A binder for this site on the TRAM domain-containing protein from a Desulfurococcaceae archaeon faces a mixed surface. Acidic and basic side chains lie among valines, a leucine and glycines, spread over strands and loops. Covering the nonpolar groups can be rewarding, but any charge or backbone polar group covered along with them loses water and needs a new partner.

Target sequence: MTKYRNYSDPYSVNVQRFSIYYDKNAKSKTPQVGDELTVKIVEVDEEGRGVGYYNDFKVVIPRAVLGEKVRVVVKKVEGRALHASVIERFGVSRK

Starting binder, an 88-residue minibinder: SSDEIKEILRQFIRNLEYLRKRFRKKKSKKSVSRIAARTLIDRMEETGIVSEEMIQNLRSILRKNPGKSAETIFKALSNYIKEVLKDL

A model of the two together, with the target as the first chain:
């Protein structure tokens, strides 16, 4: 069920405007080394590392546990996988 | 509150059951699985709502069973927490 955001001018006034916007975020979807992300750990891999997801990217986070919500800093980018380290823990969330 | 404590303990039981399944198969998993168990116990301690006696008992299970399989360790930890839950 998608919704599309349609911000062509609200009619009431008209017209074609151009500076109105919204959407610029699309360009910053690829995380870089040094970026901070907040992710929830949803898996544990074969090496015992926590795994979460940020958009299309798998985030591998050592020393994190299933269900934990953490803020991490990206240490390495390998394609669609990010390796990151915890900088803050927000606890194990309820399900 | 008692309900909050119970829910957190159930979450840790679910974590242990996940780890038990994840590491059920053999090989080399002993060191990794023990690190995973210790990491989980550390997170339990950091909640501040689990008594130090309980944490000490969980760590004792790890210390007193060197060389046991990952399944045995995770099962023992899970069973201990389940027994604590029954008494709450």

All structures and binding outcomes here are computed, with no measured affinities behind them. The starting binder has no reliably predicted position on the target.

The first design carries Q11L, in the binder's first helix, and predicted binding is much stronger. With Gln11 the complex is poorly defined, whereas Leu11 lies against the target's Val65, Gly67 and Val92. Replacing a polar amide with a hydrocarbon probably lets the helix bury this nonpolar patch at little cost. This becomes the best design so far.

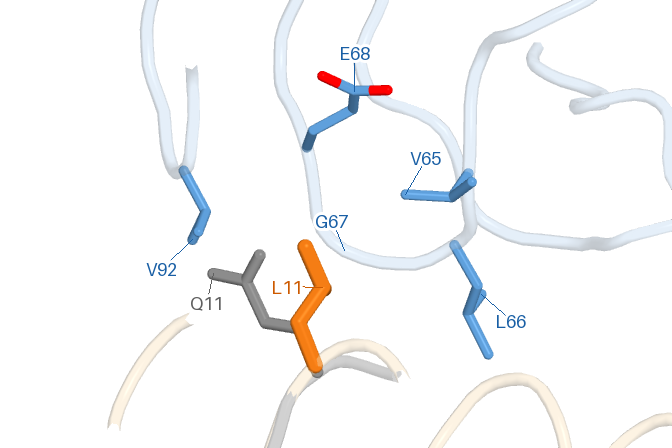
Q11L near target Val65, Gly67 and Val92, with the old binder overlaid on the new pose, the old side chain gray, the new one orange and target residues blue. Only one of the repeated predictions is pictured each time, with dashes for its possible hydrogen bonds; only those that persist from model to model count as bonds in the text.

With R43D, in the second helix, predicted affinity falls steeply. The binder's Arg43 forms a salt bridge with target Glu68, hydrogen-bonds to the Arg63 backbone and rests against Arg63, Val65 and Arg89, despite sharing a charge with the nearby Arg89. Asp43 yields no dependable pose. It likely lacks the reach for these contacts, and its charge would repel Glu68. Arg43 stays.

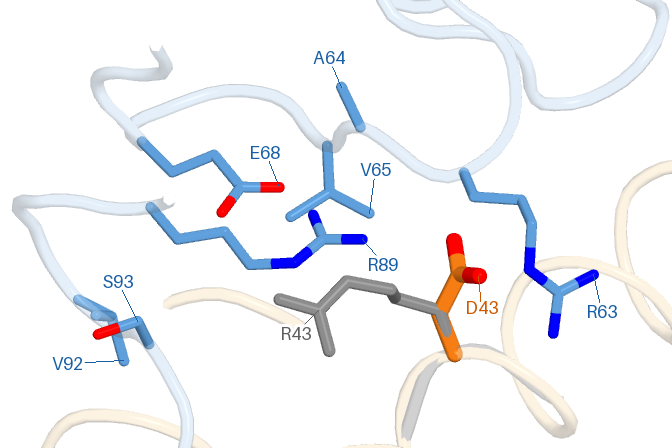
R43D overlaid on the earlier pose, near target Arg63, Val65, Glu68 and Arg89.

F12V, in the first helix, is predicted to destabilize the complex severely. Phe12 only grazes target Val65, and Val12 makes no consistent contact. The binder's Leu11 and Asn15 lose their packing on Val65, and Arg14 leaves Leu66. In exchange, Tyr18 and Arg22 hydrogen-bond to the target's Val44 backbone and Val32 meets Glu47. This rearrangement suggests that the phenyl ring helps position the helix. Phe12 is retained.

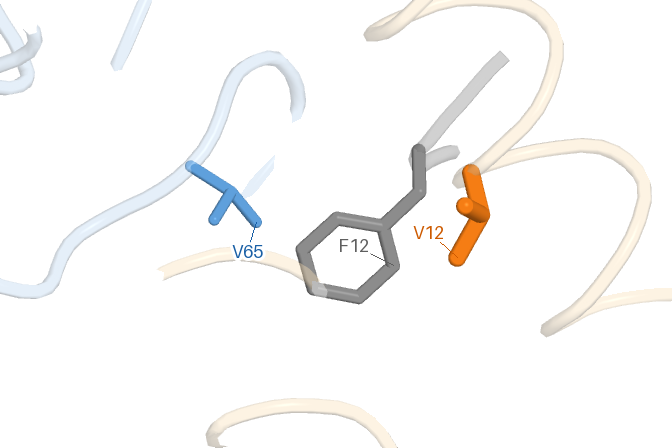
F12V beside target Val65.

Shortening an acid in the second helix with E46D leaves predicted binding about the same. The binder's Glu46 lies against target Arg63 and forms salt bridges with Arg63 and Arg89. Asp46 keeps only the Arg63 bridge, while binder Ser28 gains a hydrogen bond to the target's own Glu46. Either acid appears adequate here, and the mutation is not carried forward.

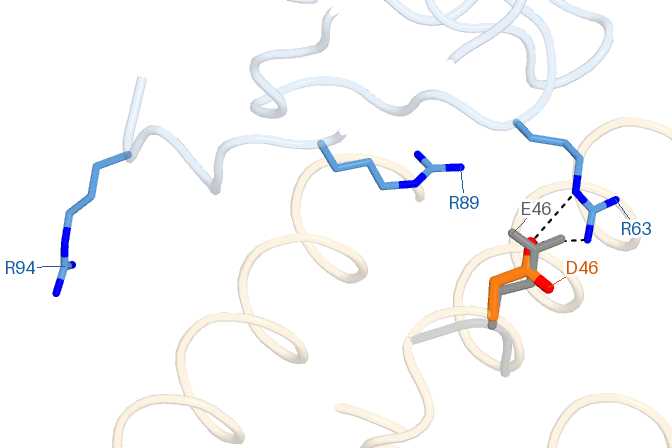
E46D with target Arg63, Arg89 and Arg94.

R14E reverses a charge on the first helix, and predicted binding is much weaker. Arg14 lies against target Leu66, whereas Glu14 forms a salt bridge with Arg94 instead. Binder Leu11 also loses contact with target Gly67, and Arg22 with target Glu46. The new ion pair apparently cannot repay the lost packing, so Arg14 stays.

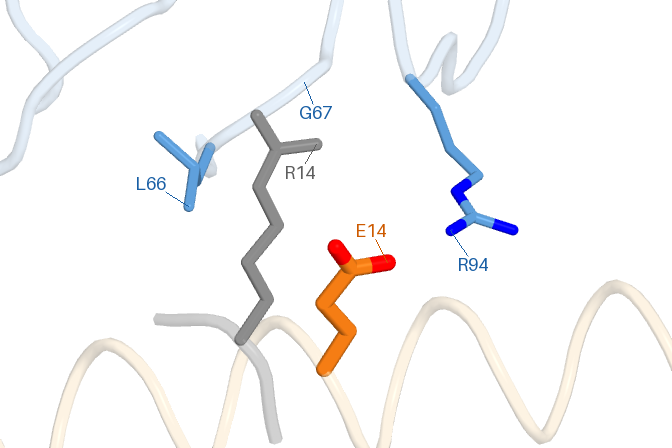
R14E with target Leu66, Gly67 and Arg94.

Predicted affinity falls with I8T, near the start of the first helix. Ile8 covers target Val92, but the smaller, more polar Thr8 has no lasting contact, and binder Leu11 slips off Gly67. Ile8 seems to extend the nonpolar cluster around Leu11, and it is kept.

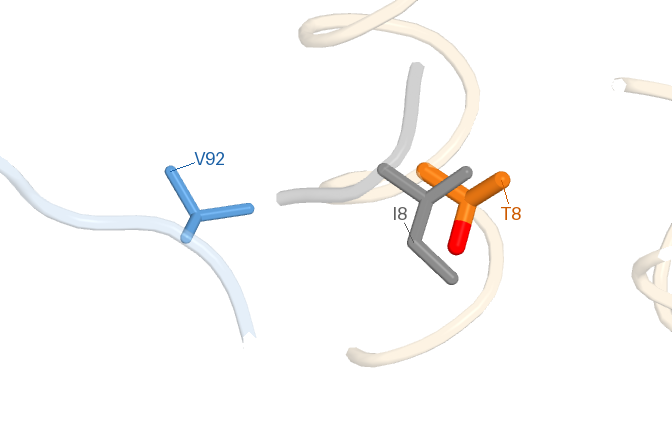
I8T beside target Val92.

F12Y adds a single hydroxyl, and predicted binding is far weaker. The light touch of Phe12 on target Val65 gives way to a complex with no settled arrangement. So slight a contact does not explain the loss. Since valine also fares badly, the position may need both the ring's bulk and a wholly nonpolar tip. The best design so far keeps Phe12.

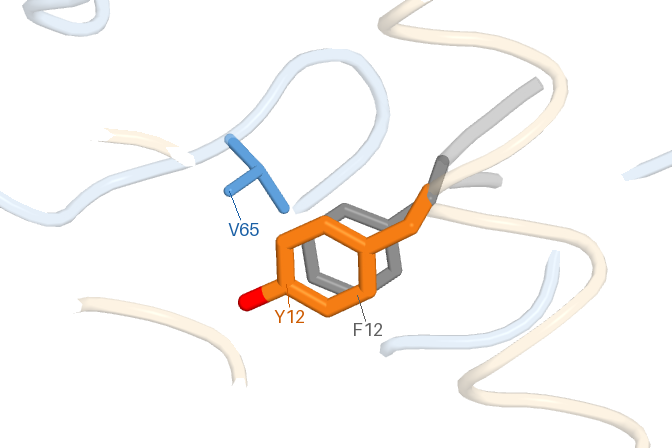
F12Y beside target Val65.

The neutral replacement R14Q is predicted to destabilize the complex, though less than R14E. Gln14 still lies against target Leu66, and binder Ser28 gains a hydrogen bond to target Glu46, so the contacts do not account for the decline. The order of arginine, glutamine, then glutamate would fit a preference for positive charge near this acid-rich site. Arg14 remains.

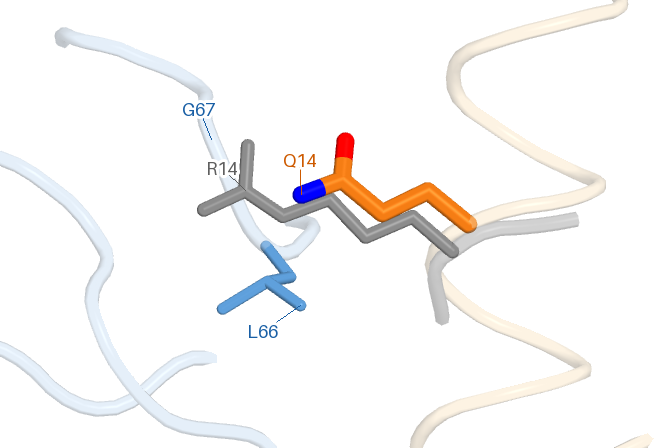
R14Q with target Leu66 and Gly67.

With L11V, predicted affinity drops sharply. Leu11 spans target Val65, Gly67 and Val92, while Val11 leaves the binder without a credible placement. Being nonpolar is evidently not enough: valine is shorter and less favorable in a helix, and it may fail to bridge the patch. Leu11 is kept.

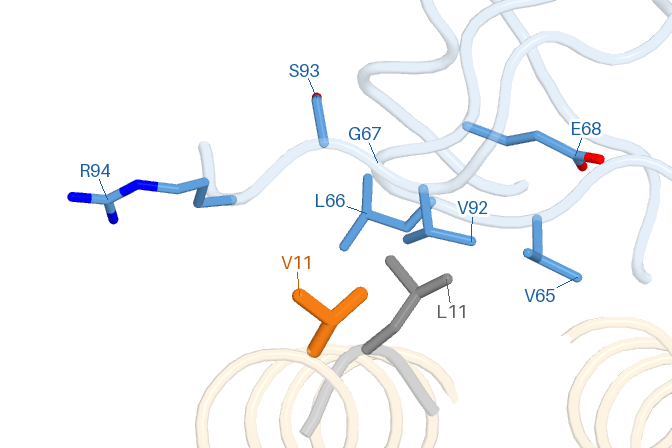
L11V among target Val65, Leu66, Gly67 and Val92.

A36G removes a methyl group from the second helix, and predicted binding is stronger. Ala36 presses against target Glu47, whereas Gly36 lightly brushes Glu46, Glu47 and Gly48. Binder Arg22 gains a hydrogen bond to the target's Val44 backbone. Glycine usually costs helix stability, but here it may let the target's loop settle closer. The best design so far now carries Q11L and A36G.

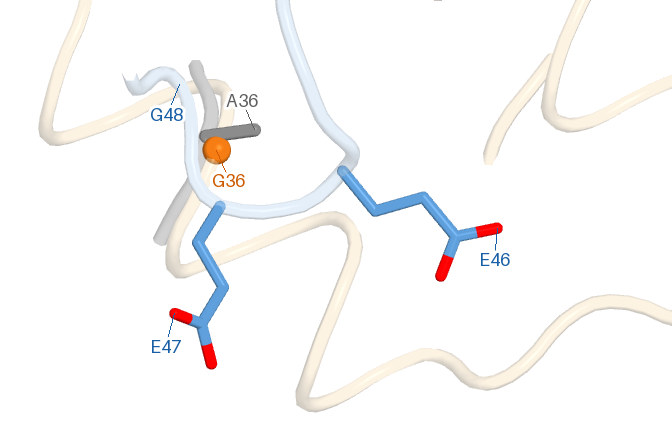
A36G facing target Glu46, Glu47 and Gly48.

At the same position, G36S makes predicted affinity fall a long way. In place of glycine's light contacts, Ser36 hydrogen-bonds to the backbone of target Glu46, but binder Arg14 loses its packing on Leu66. Even a small side chain may shift the binder enough to outweigh a new hydrogen bond. Gly36 stays.

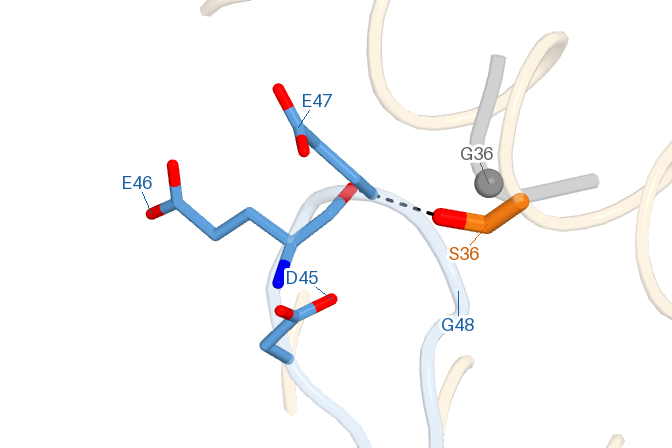
G36S beside target Asp45, Glu46, Glu47 and Gly48.

T39A, one turn further along the second helix, is predicted to stabilize the complex. Thr39 hydrogen-bonds to the backbone of target Glu47 and sits against Gly48, and Ala39 keeps only the Gly48 contact. Alanine's smaller size and greater helix propensity plausibly outweigh the lost bond. T39A joins Q11L and A36G in the best design so far.

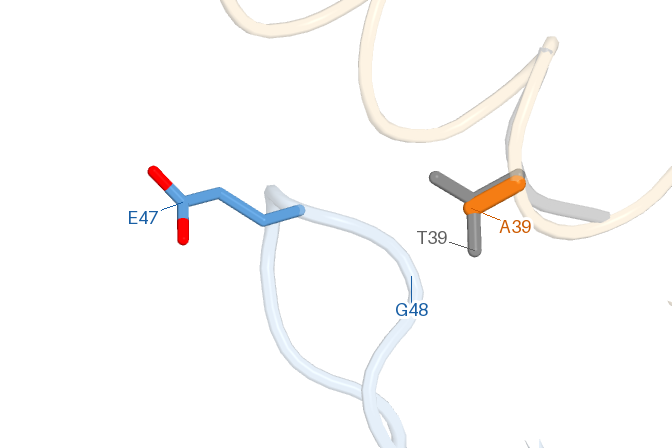
T39A with target Glu47 and Gly48.

Predicted binding is much weaker with R22P, late in the first helix. Arg22 hydrogen-bonds to the target's Val44 backbone and lies along Asp45 and Glu46. With Pro22, no convincing complex forms in the model. Proline cannot donate that hydrogen bond and tends to break helices, and either effect could be responsible. Arg22 is retained.

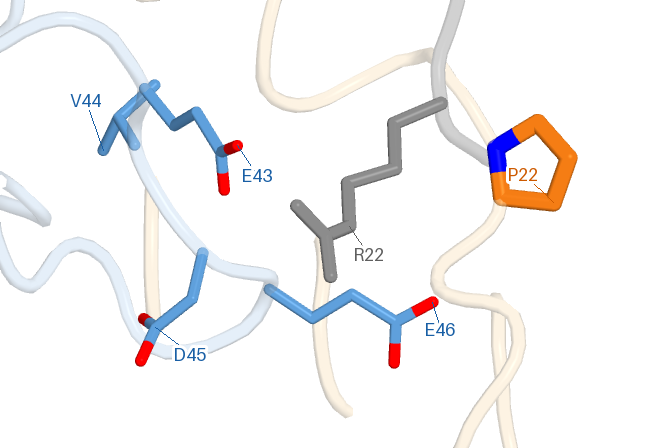
R22P overlaid on the earlier pose, near target Glu43, Val44, Asp45 and Glu46.

K26R, in the loop between the first two helices, leaves predicted affinity essentially unchanged. Lysine and arginine both just skim target Glu46. Elsewhere, the binder's Glu46 gains a salt bridge with target Arg89, while Arg22 loses contact with Asp45. This peripheral position seems to accept either basic residue, and Lys26 stays.

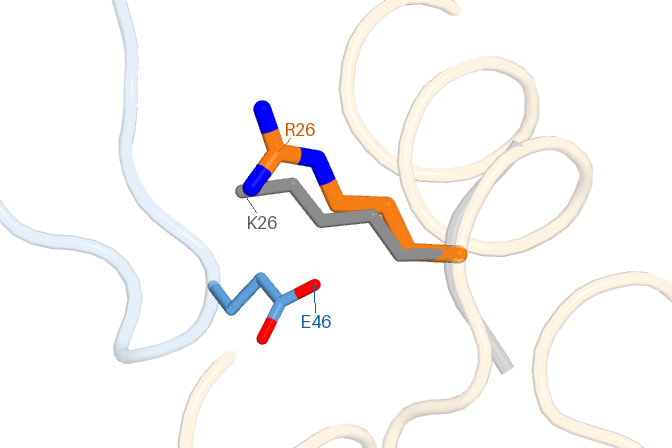
K26R beside target Glu46.

N15V, midway along the first helix, is predicted to destabilize the complex greatly. Asn15 nestles against target Val65 and Leu66 and hydrogen-bonds to the Leu66 backbone. Val15 gives no reliable pose. Although the neighboring side chains are nonpolar, the backbone probably needs a polar partner, which valine cannot supply. Asn15 is kept.

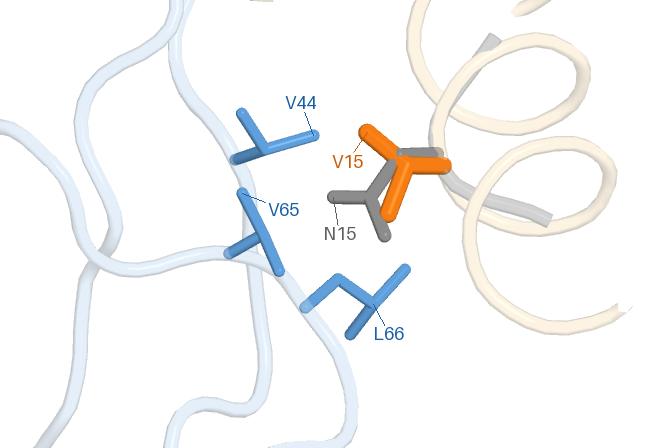
N15V overlaid on the earlier pose, near target Val44, Val65 and Leu66.

With G36Y, predicted affinity falls drastically. Gly36 passes close to target Glu46, Glu47 and Gly48, and with Tyr36 the binder finds no consistent position. The ring most likely collides with this stretch, in keeping with glycine outperforming both alanine and serine. Gly36 remains.

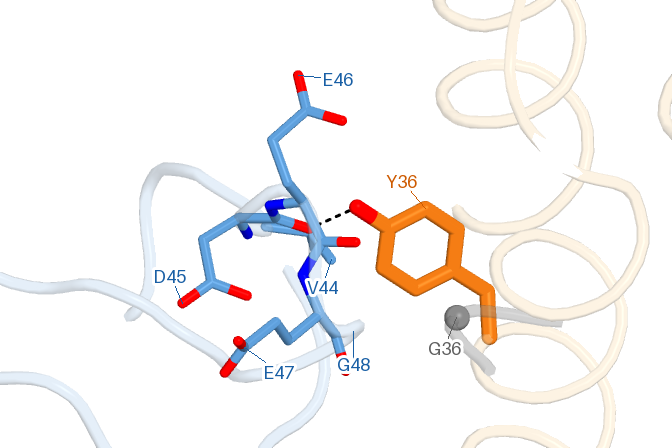
G36Y near target residues Val44 through Gly48.

N15F also makes predicted binding far weaker. The packing of Asn15 on target Val65 and Leu66 and its backbone hydrogen bond give way to an ill-defined complex. Both a small and a large hydrophobe fare badly, which points to the amide's value, though phenylalanine may also crowd the site. Asn15 stays.

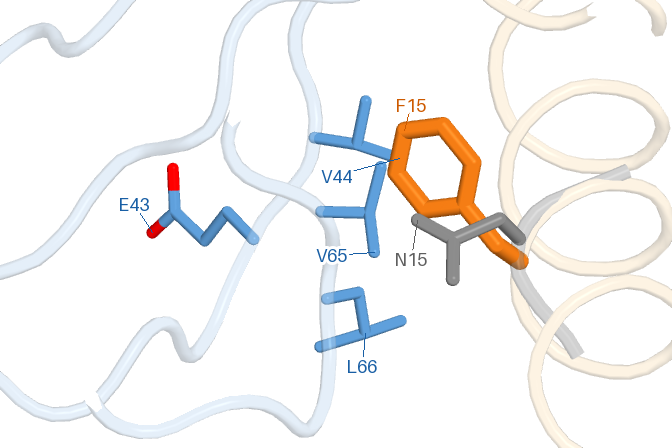
N15F overlaid on the earlier pose, near target Val44, Val65 and Leu66.

L40D, in the second helix, brings a large fall in predicted affinity. Leu40 makes only glancing contact with target Val44, Gly48 and Val65, yet Asp40 leaves no trustworthy pose. A carboxylate would be costly to bury among these groups and might also disturb the binder's own packing. Leu40 is retained.

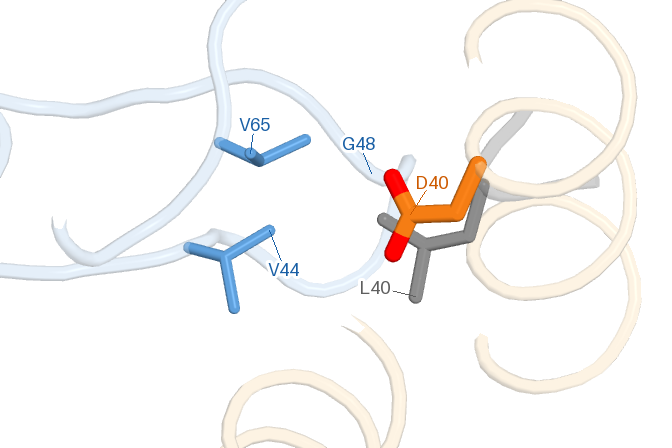
L40D overlaid on the earlier pose, near target Val44, Gly48 and Val65.

The best design overall combines Q11L, A36G and T39A. Its predicted binding is much stronger than that of the starting binder, and its interface is modelled with confidence.

Final sequence: SSDEIKEILRLFIRNLEYLRKRFRKKKSKKSVSRIGARALIDRMEETGIVSEEMIQNLRSILRKNPGKSAETIFKALSNYIKEVLKDL

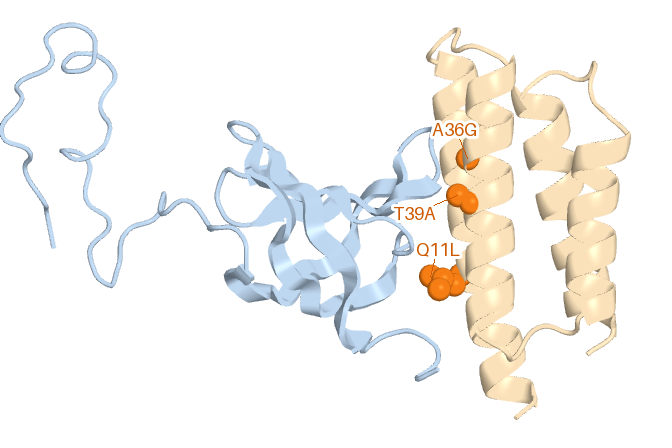
The whole final complex, with the target pale blue, the binder pale orange and the side chains that differ from the start as orange spheres.

For this target, the predictions favor nonpolar cover for Val65, Gly67 and Val92, supplied by binder Leu11 with Ile8 alongside. They favor an amide at binder position 15 to meet the Leu66 backbone, and arginine at 14 against the Leu66 side chain. Binder Arg22 reaches the target's Val44 backbone, while Arg43 pairs with Glu68 and the Arg63 backbone. Either acid at binder position 46 can meet Arg63, and either lysine or arginine serves at 26. Binder Tyr18, Leu19, Phe23, Ser28, Val32 and Ile35 complete the modelled interface, mainly along the target's Glu43 to Glu47 stretch, though their individual worth is untested.

Facing the target's Glu46 to Gly48 turn, the predictions favor very small residues: glycine at binder position 36 and alanine at 39. They also favor keeping Phe12 and Leu40, however slight their direct contacts. The changes to avoid are shorter or polar residues at 8 and 11, valine or tyrosine at 12, hydrophobes at 15, proline at 22, added bulk at 36, and acids at 14, 40 or 43. In these models, a new hydrogen bond or salt bridge is no gain when it comes at the expense of the surrounding fit.